Designing a nanobody against SFRICE_008027

The target, SFRICE_008027: MKLNANTKILGSRISLVPYVDAHVPTYHEWMKDPEILELTGSEPLTLEEEYEMVSTWRDSEDKLTFIVLEGDRLIGDTNVYFGPDADFRFGEVEIMIAERTARRKGYGWEAMHLMITYVLQAFPRLQYLVAKIKAYNAPSIAMFEKMGFREAERSEVFMKLP

The starting nanobody binder, numbered sequentially like the target: QVQLVESGGGSVQAGGSLRLSCAASGVIGDLDNMGWFRQAPGKQREFVAAISSGVDLAYYADSVKGRFTITRDNAKNTMYLQMDSLKPEDTAVYYCNAENRGRHKPSDDYWGQGTQVTVSS

The predicted pose of the binder on its target:
Amino acid sequence: MKLNANTKILGSRISLVPYVDAHVPTYHEWMKDPEILELTGSEPLTLEEEYEMVSTWRDSEDKLTFIVLEGDRLIGDTNVYFGPDADFRFGEVEIMIAERTARRKGYGWEAMHLMITYVLQAFPRLQYLVAKIKAYNAPSIAMFEKMGFREAERSEVFMKLP
Amino acid sequence: QVQLVESGGGSVQAGGSLRLSCAASGVIGDLDNMGWFRQAPGKQREFVAAISSGVDLAYYADSVKGRFTITRDNAKNTMYLQMDSLKPEDTAVYYCNAENRGRHKPSDDYWGQGTQVTVSS
């Protein structure tokens, strides 16, 4: 989306910044890892296609993307997909901490808090937020419950914010 | 790869009901969202209703909320739109839509050919 093109969100240990061309070489290296591709349901792209994807996501009317920084270090991304509704009644939140040395430090939780706070303020008609969480990930389930999410389905845990 | 086929369109008097169906066939991956759009002559295509995969969360345009109900039968890969209390302003071509979104892959956006709904006063 173009909405956040000039937006930086400062957290205590991480920040959220717009996804731009300068980030593509690092993002492309993350997407060479077969584990990341499998866990995210992603396909490898050429470097040229990766640069095109930045523009596609910027120009999208239904996908909002931030890169997650630890200081100046790119560590992952977070997204909201709003679906086809022009009034933004629905959103699906996504988080990836791609740098292995940045995992298990609470950065995913902080990034998600910052994103949810931002979209609830920016989209006042938002009625539903959905997160898709593996059933064995009890800490993530508990965090989303404390944020007001409720479990909707058990096959993999799908959670929504009423 | 994916084909969407609408059915159930037709003519009805105001206050009547119709049920639209959208059957998905072909190489069906993880379709994330399915929905209905409509386009009246000389107007832009507008959102009607959608249903999110995995949670069966339905949401609606304000103009149809309380009159239309979207449901999904995953075993048949079919989506339904029950349209009750139809009004002349509901007259349009109705399009089925489905998305196959991955976090990091080309977006696939599939559309049916449309089915005509005509509501006479």
């Amino acid at each position: 989306m173009k909405l956040n093109a000039n937006t930086k969100i400062l957290g205590s240990r991480i920040s959220l910044v717009p996804y731009v061309d300068a980030h593509v070489p690092t993002y492309h290296e993350w997407m060479k890892d077969p584990e990341i591709l499998e866990l995210t349901g992603s396909e490898p792209l050429t470097l040229e296609e990766e640069y095109e994807m930045v523009s596609t996501w910027r120009d999208s009317e239904d996908k909002l993307t931030f890169i997650v920084l630890e200081g100046d270090r790119l560590i992952g991304d977070t997204n909201v997909y709003f679906g086809p509704d022009a009034d933004f009644r629905f959103g699906e939140v996504e988080i990836m901490i791609a740098e292995r040395t940045a995992r298990r430090k609470g950065y995913g939780w902080e990034a998600m808090h910052l994103m949810i706070t931002y979209v609830l303020q920016a989209f006042p008609r938002l009625q539903y937020l959905v997160a898709k969480i593996k059933a064995y990930n009890a800490p993530s389930i508990a965090m989303f419950e404390k944020m007001g999410f409720r479990e909707a389905e058990r096959s993999e845990v799908f959670m929504k914010l009423p | 790869q994916v084909q969407l086929v609408e059915s159930g369109g037709g003519s009805v008097q105001a206050g009547g009901s119709l049920r639209l169906s959208c059957a998905a066939s072909g190489v069906i991956g993880d379709l994330d969202n399915m929905g209905w759009f409509r386009q009246a002559p000389g107007k832009q295509r507008e959102f009607v209703a959608a249903i999110s995969s995995g949670v069966d969360l339905a949401y609606y345009a304000d103009s149809v909320k309380g009159r239309f109900t979207i449901t999904r039968d995953n075993a048949k890969n079919t989506m339904y739109l029950q349209m009750d209390s139809l009004k002349p302003e509901d007259t349009a071509v109705y399009y089925c839509n489905a998305e196959n979104r991955g976090r990091h892959k080309p977006s696939d956006d599939y559309w049916g050919q449309g089915t005509q709904v005509t509501v006479s006063s």

All structures and outcomes here are computed predictions, and none comes from an assay.

Q: Binder Glu99 hydrogen-bonds to target Tyr81 near the like-charged target Asp62, while binder Arg103 touches target Thr40 and Glu94 and salt-bridges Asp77. What do E99F and R103I do?

A: The variant scores below the start. Phe99 meets target Pro84 and Ile103 touches Thr40, Tyr81 and Glu94, but losing a positive charge among acidic residues probably hurts.

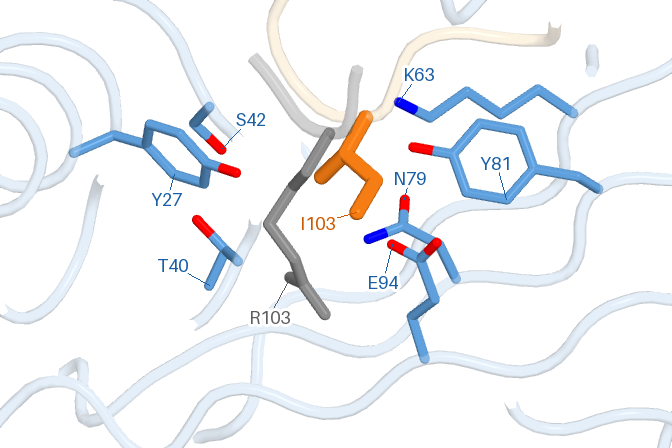
R103I near target Thr40, Tyr81 and Glu94, with the old side chain gray, the new one orange and target residues blue. These views use one predicted model apiece and draw its polar contacts as dashes; the text counts only contacts that most of the models share.

Q: In the binder's CDR2 loop, Gly54 grazes target Glu153 and Phe158, and Leu57 rests on Phe90 and Tyr128. How do G54D and L57F fare?

A: They are expected to reduce affinity. Asp54 only brushes target Lys132 and Ser155, and Phe57 trades Phe90 for Val130, perhaps fitting that hydrophobic patch less well.

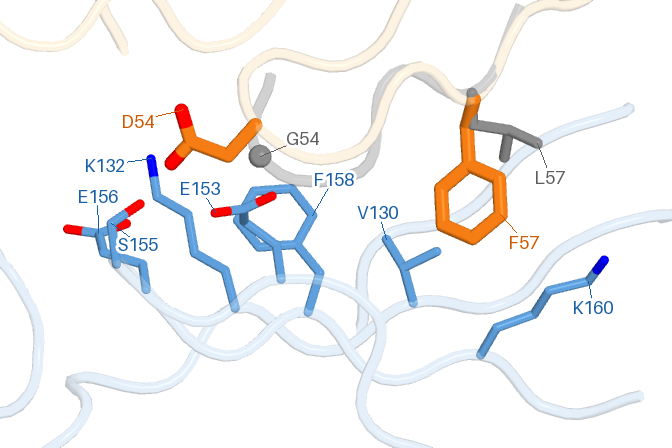
L57F and G54D near target Val130, Lys132 and Phe158.

Q: Binder Tyr59 lies against target Asp85 and Phe90. What if Y59L is paired with R103S, which replaces the arginine bridging to target Asp77?

A: The pair scores far below the start. No reliable binding arrangement emerges, so contacts cannot explain the drop.

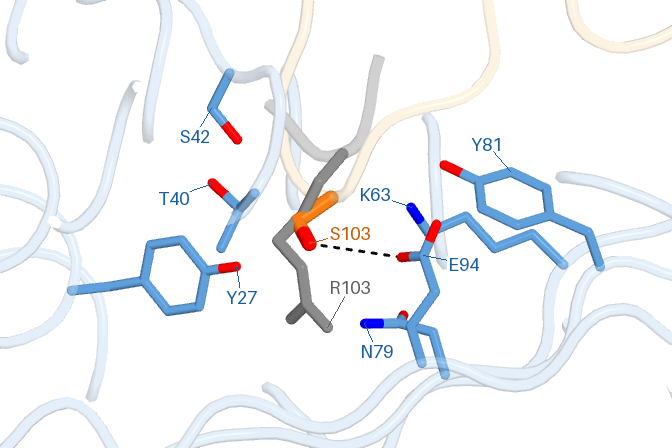
R103S near target Thr40, Tyr81 and Glu94.

Q: What if Y59L instead accompanies E99V, replacing the glutamate bonded to target Tyr81?

A: Affinity is expected to fall. Leu59 touches target Phe90 and Tyr128 but leaves Asp85, and Val99 finds no lasting partner. Either loss could matter.

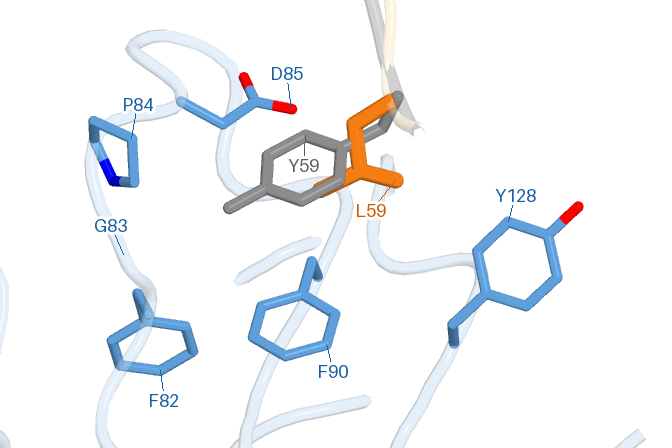
Y59L near target Asp85, Phe90 and Tyr128.

Q: Binder Leu57 contacts target Phe90 and Tyr128, whereas binder Asp109 has no stable contact. What follows from L57I and D109H?

A: They are expected to enhance affinity greatly, and both carry forward in the best design so far. Ile57 keeps the same partners, and His109 grazes target Asp62. Binder Ala50 and Tyr59 gain target Pro84 and Arg89, respectively, though the bonds to Tyr81 from Glu99 and to Asp77 from Arg103 disappear. A better fit or less negative charge may help, but neither mutation is isolated.

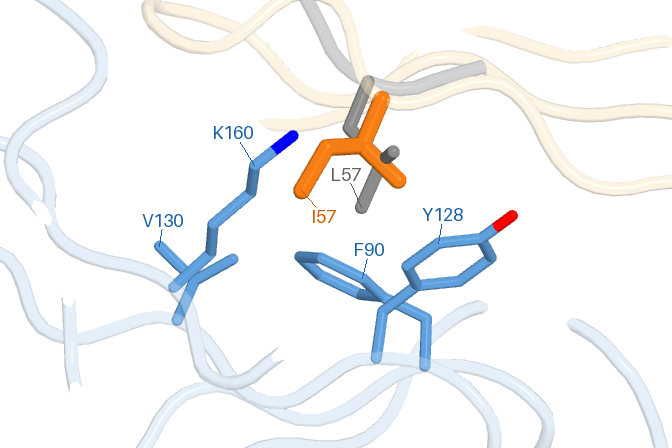
L57I near target Phe90, Tyr128 and Val130.

Q: Binder Asn33 skims target Phe90, and Arg103 now salt-bridges target Glu92 and Glu94. What about N33D with R103I?

A: This scores below the best design so far. Asp33 brushes target Gly83 and Pro84, and Ile103 keeps only Gly41. The missing salt bridges are a likely cause.

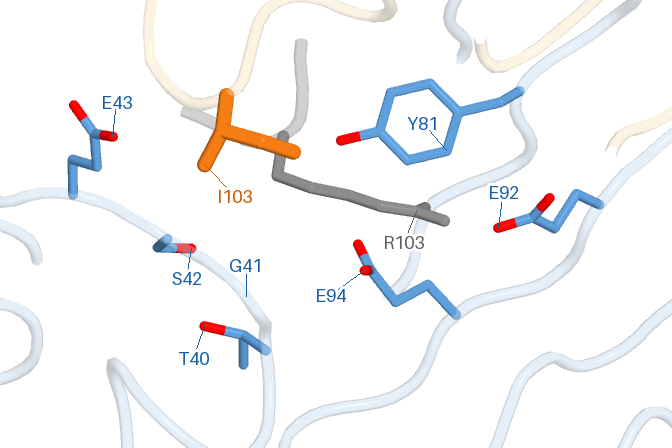
R103I near target Gly41, Glu92 and Glu94.

Q: Binder Asp32 pairs with target Lys132. Binder His104 nestles among target Met31, Ser42, Leu45 and Trp57, hydrogen-bonding to Glu50 and the Glu43 backbone. What do D32Y and H104R bring?

A: Predicted affinity hardly changes, and neither is kept. Tyr32 hydrogen-bonds to target Glu92, while Arg104 preserves the packing and salt-bridges Glu50. New interactions seem to offset the old.

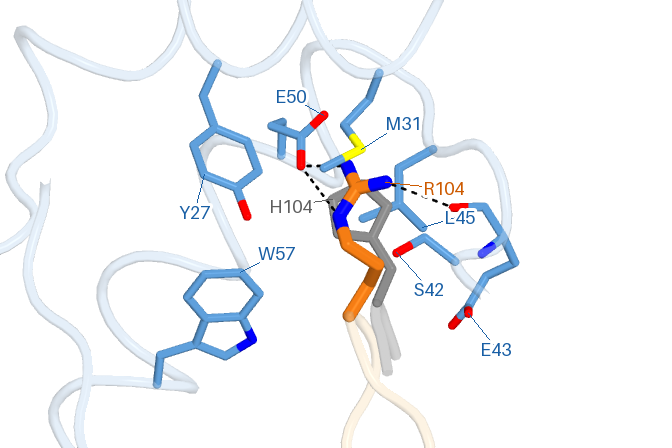
H104R near target Met31, Leu45, Glu50 and Trp57.

Q: Binder Tyr59 now spans target Asp85, Arg89, Phe90 and Tyr128, and binder Pro106 meets target Met53 and Thr56. How do Y59N and P106I compare?

A: They score far below the best design so far. Asn59 retains only Asp85, and Ile106 moves to target Leu45. Losing tyrosine's broad ring and proline's rigidity could both contribute.

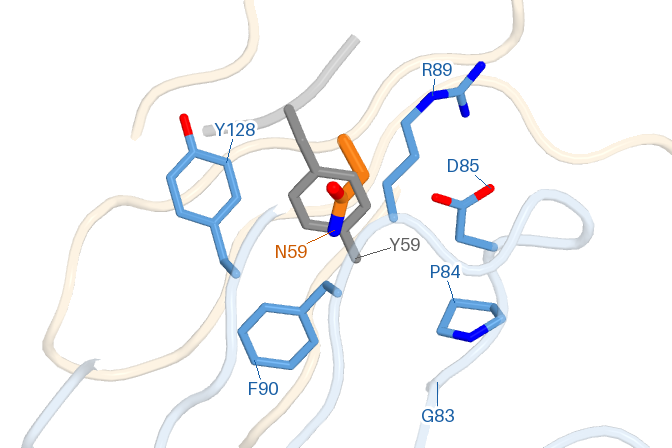
Y59N near target Asp85, Arg89 and Phe90.

Q: Y59M replaces that same tyrosine, and E99K reverses the binder charge near target Asp62. What results?

A: The step is expected to reduce affinity. Met59 holds target Asp85 and Arg89 but neither aromatic partner, and Lys99 meets Tyr81. The binder shifts, and its own Asp62 loses salt bridges to target Arg89 and Arg125, plausibly adding to the cost.

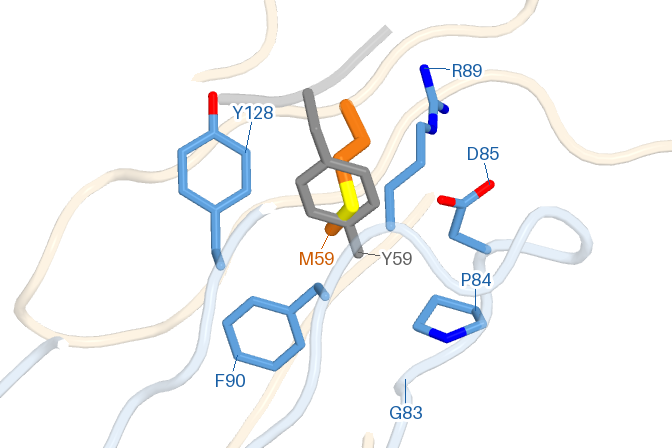
Y59M near target Asp85, Arg89 and Phe90.

Q: Binder Ser53 lightly contacts target Lys132, and His104 occupies the pocket by target Met31 and Trp57. What happens with S53Y and H104T?

A: The variant scores below the best design so far. Tyr53 stays peripheral. Thr104 keeps target Met31 and Leu45 but loses Ser42, Trp57 and Glu50, suggesting it is too short.

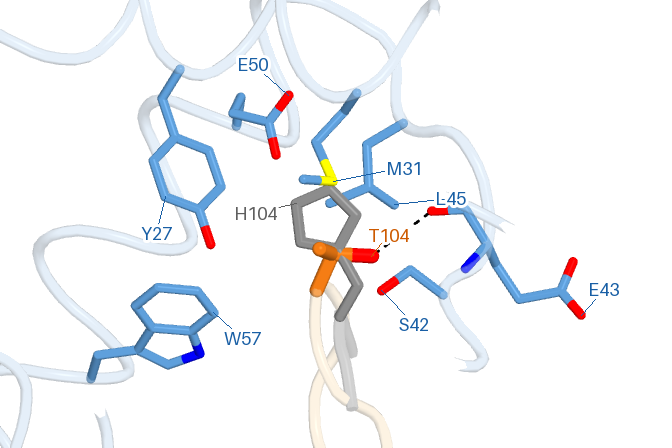
H104T near target Met31, Leu45 and Trp57.

Q: Y59D puts an acid where tyrosine lies against target Asp85 and Phe90, and K105A trims a binder lysine grazing target Glu43 and Met53. What is the effect?

A: A large reduction in affinity is expected. The complex cannot be placed with confidence, so repulsion from Asp85 is only a guess.

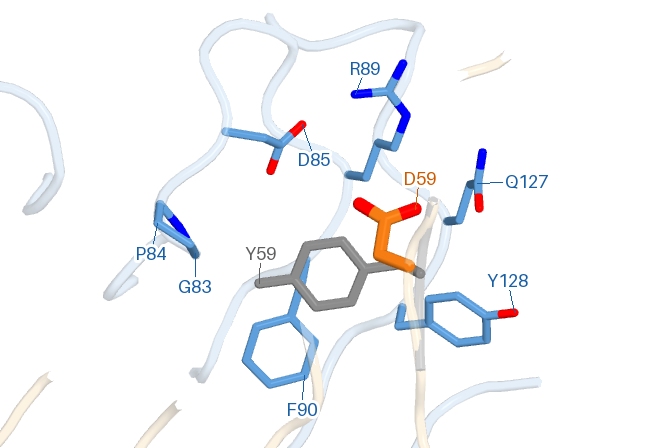
Y59D overlaid on the earlier design's pose, near target Asp85, Arg89 and Phe90.

Q: Binder Ile57 sits on target Phe90 and Tyr128, and binder Asn97 just reaches target Pro84. How do I57T and N97F do?

A: They score below the best design so far. Phe97 presses on Pro84, but Thr57 loses Phe90, probably being too small and polar for the patch.

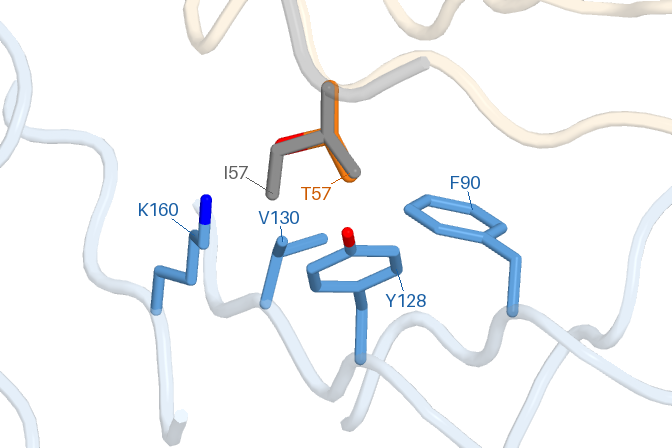
I57T near target Phe90 and Tyr128.

Q: Binder Val55 contacts target Phe158, while binder Arg101 lies on target Tyr81 and salt-bridges Glu92. What comes of V55S and R101I?

A: Together they are expected to reduce affinity. Ser55 leaves Phe158, its backbone bonding to target Glu153, and Ile101 keeps only Tyr81. The lost hydrophobic contact and charge pair may both count.

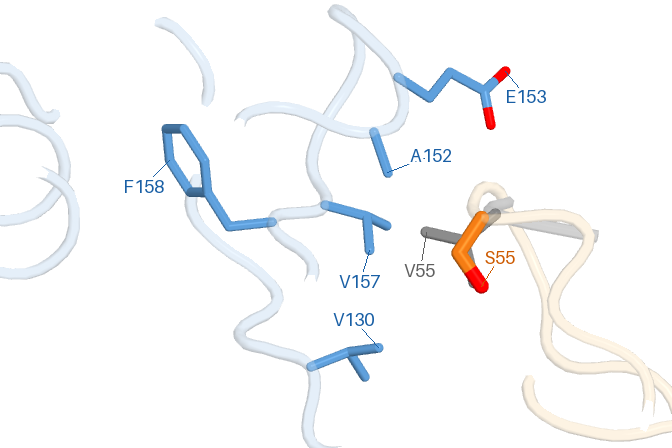
V55S near target Glu153 and Phe158.

Q: Binder Asn33 grazes target Phe90, and binder Ser52 rests against it. What do N33H and S52Y change?

A: They are expected to enhance affinity, and both join the best design so far. His33 contacts target Pro84 and Phe90. Tyr52 covers Phe90, Val130 and Phe158 and hydrogen-bonds to Glu92. The rings probably fill unused space, though their shares are unknown.

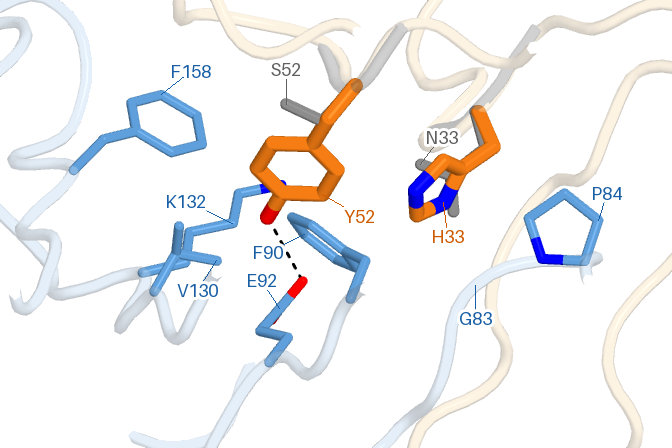
S52Y and N33H near target Pro84, Phe90, Glu92 and Phe158.

Q: Binder Glu99 remains near target Asp62, and His104 still bonds to target Glu43 and Glu50 from its pocket. What about E99V with H104L?

A: The pair scores level with the best design so far and is not kept. Val99 brushes target Pro84. Leu104 loses those bonds but retains Met31, Ser42, Leu45 and Trp57, so filling the pocket may matter most.

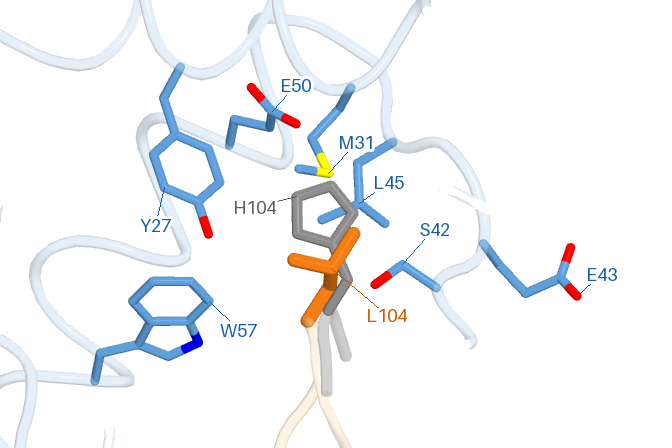
H104L near target Met31, Leu45 and Trp57.

Q: Binder Tyr52 and Ile57 flank target Phe90, with Tyr52 also bonded to Glu92. What follows from Y52I and I57F?

A: The variant scores far below the best design so far. Ile52 keeps only Phe90, while Phe57 spreads onto target Val130 and Phe158. Binder Tyr60 loses its backbone bond to target Arg89, hinting that the redistributed bulk unsettles the fit.

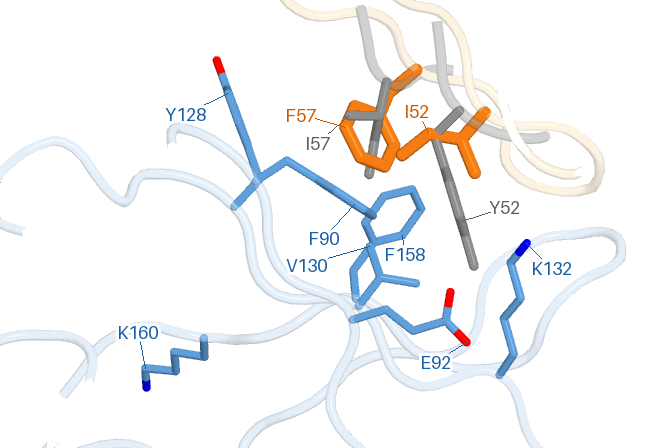
I57F and Y52I near target Phe90, Val130 and Phe158.

Q: Binder Ala50 touches target Pro84, and Arg103 now bonds to target Tyr27, Asp77, Tyr81 and Glu94. How do A50F and R103S fare?

A: Lower affinity is expected. Phe50 adds target Phe90, but binder His33 leaves Pro84. Ser103 hydrogen-bonds to target Thr40 and Glu94, probably a poor substitute for salt bridges.

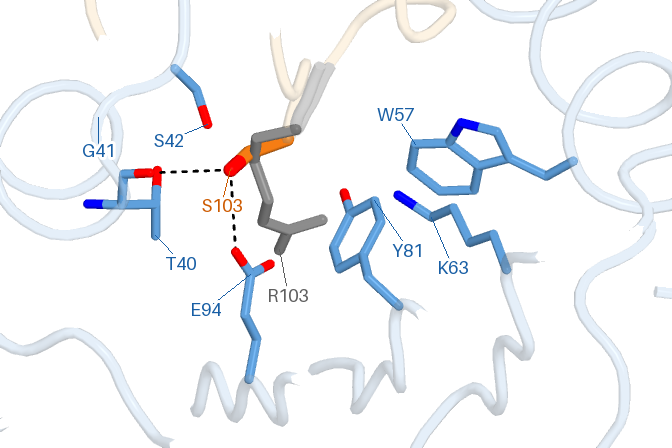
R103S near target Thr40, Tyr81 and Glu94.

Q: Binder Tyr52 and Arg101 both bond to target Glu92. What do Y52F and R101G do?

A: They score below the best design so far. Phe52 keeps the hydrophobic packing, but Gly101 scarcely reaches target Tyr81, and neither bonds to Glu92. That loss, or a more flexible loop, may explain it.

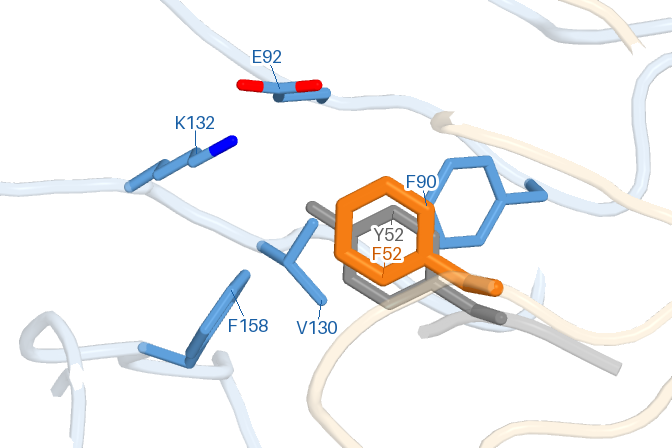
Y52F near target Phe90, Glu92 and Phe158.

The best design overall carries N33H, S52Y, L57I and D109H. It scores far above the start, with a confidently predicted interface.

Its sequence: QVQLVESGGGSVQAGGSLRLSCAASGVIGDLDHMGWFRQAPGKQREFVAAIYSGVDIAYYADSVKGRFTITRDNAKNTMYLQMDSLKPEDTAVYYCNAENRGRHKPSDHYWGQGTQVTVSS

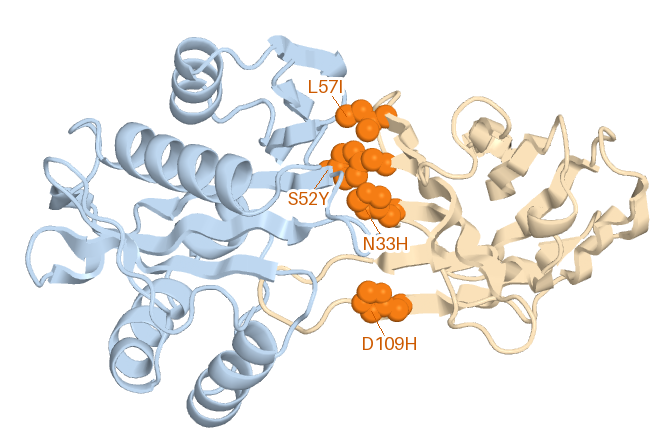
The final complex, with the target pale blue, the binder pale orange and side chains that differ from the start as orange spheres.

Because mutations came in pairs, preferences at single positions are inferences. The predictions favor covering target Phe90, Tyr128, Val130 and Phe158 with binder Tyr52 and the aliphatic Val55 and Ile57, with His33 beside target Pro84. They favor a broad ring at binder 59, where every variant lacking tyrosine scores lower, and retain binder Asp62 opposite target Arg89 and Arg125.

In CDR3, they favor arginines at 101 and 103, facing target Asp77, Glu92 and Glu94. Binder 104 appears to need enough bulk to reach target Trp57, as histidine, arginine and leucine do. The predictions argue against phenylalanine or threonine at 57, a short side chain at 104, and removing the positive charges that face the target's acidic patch.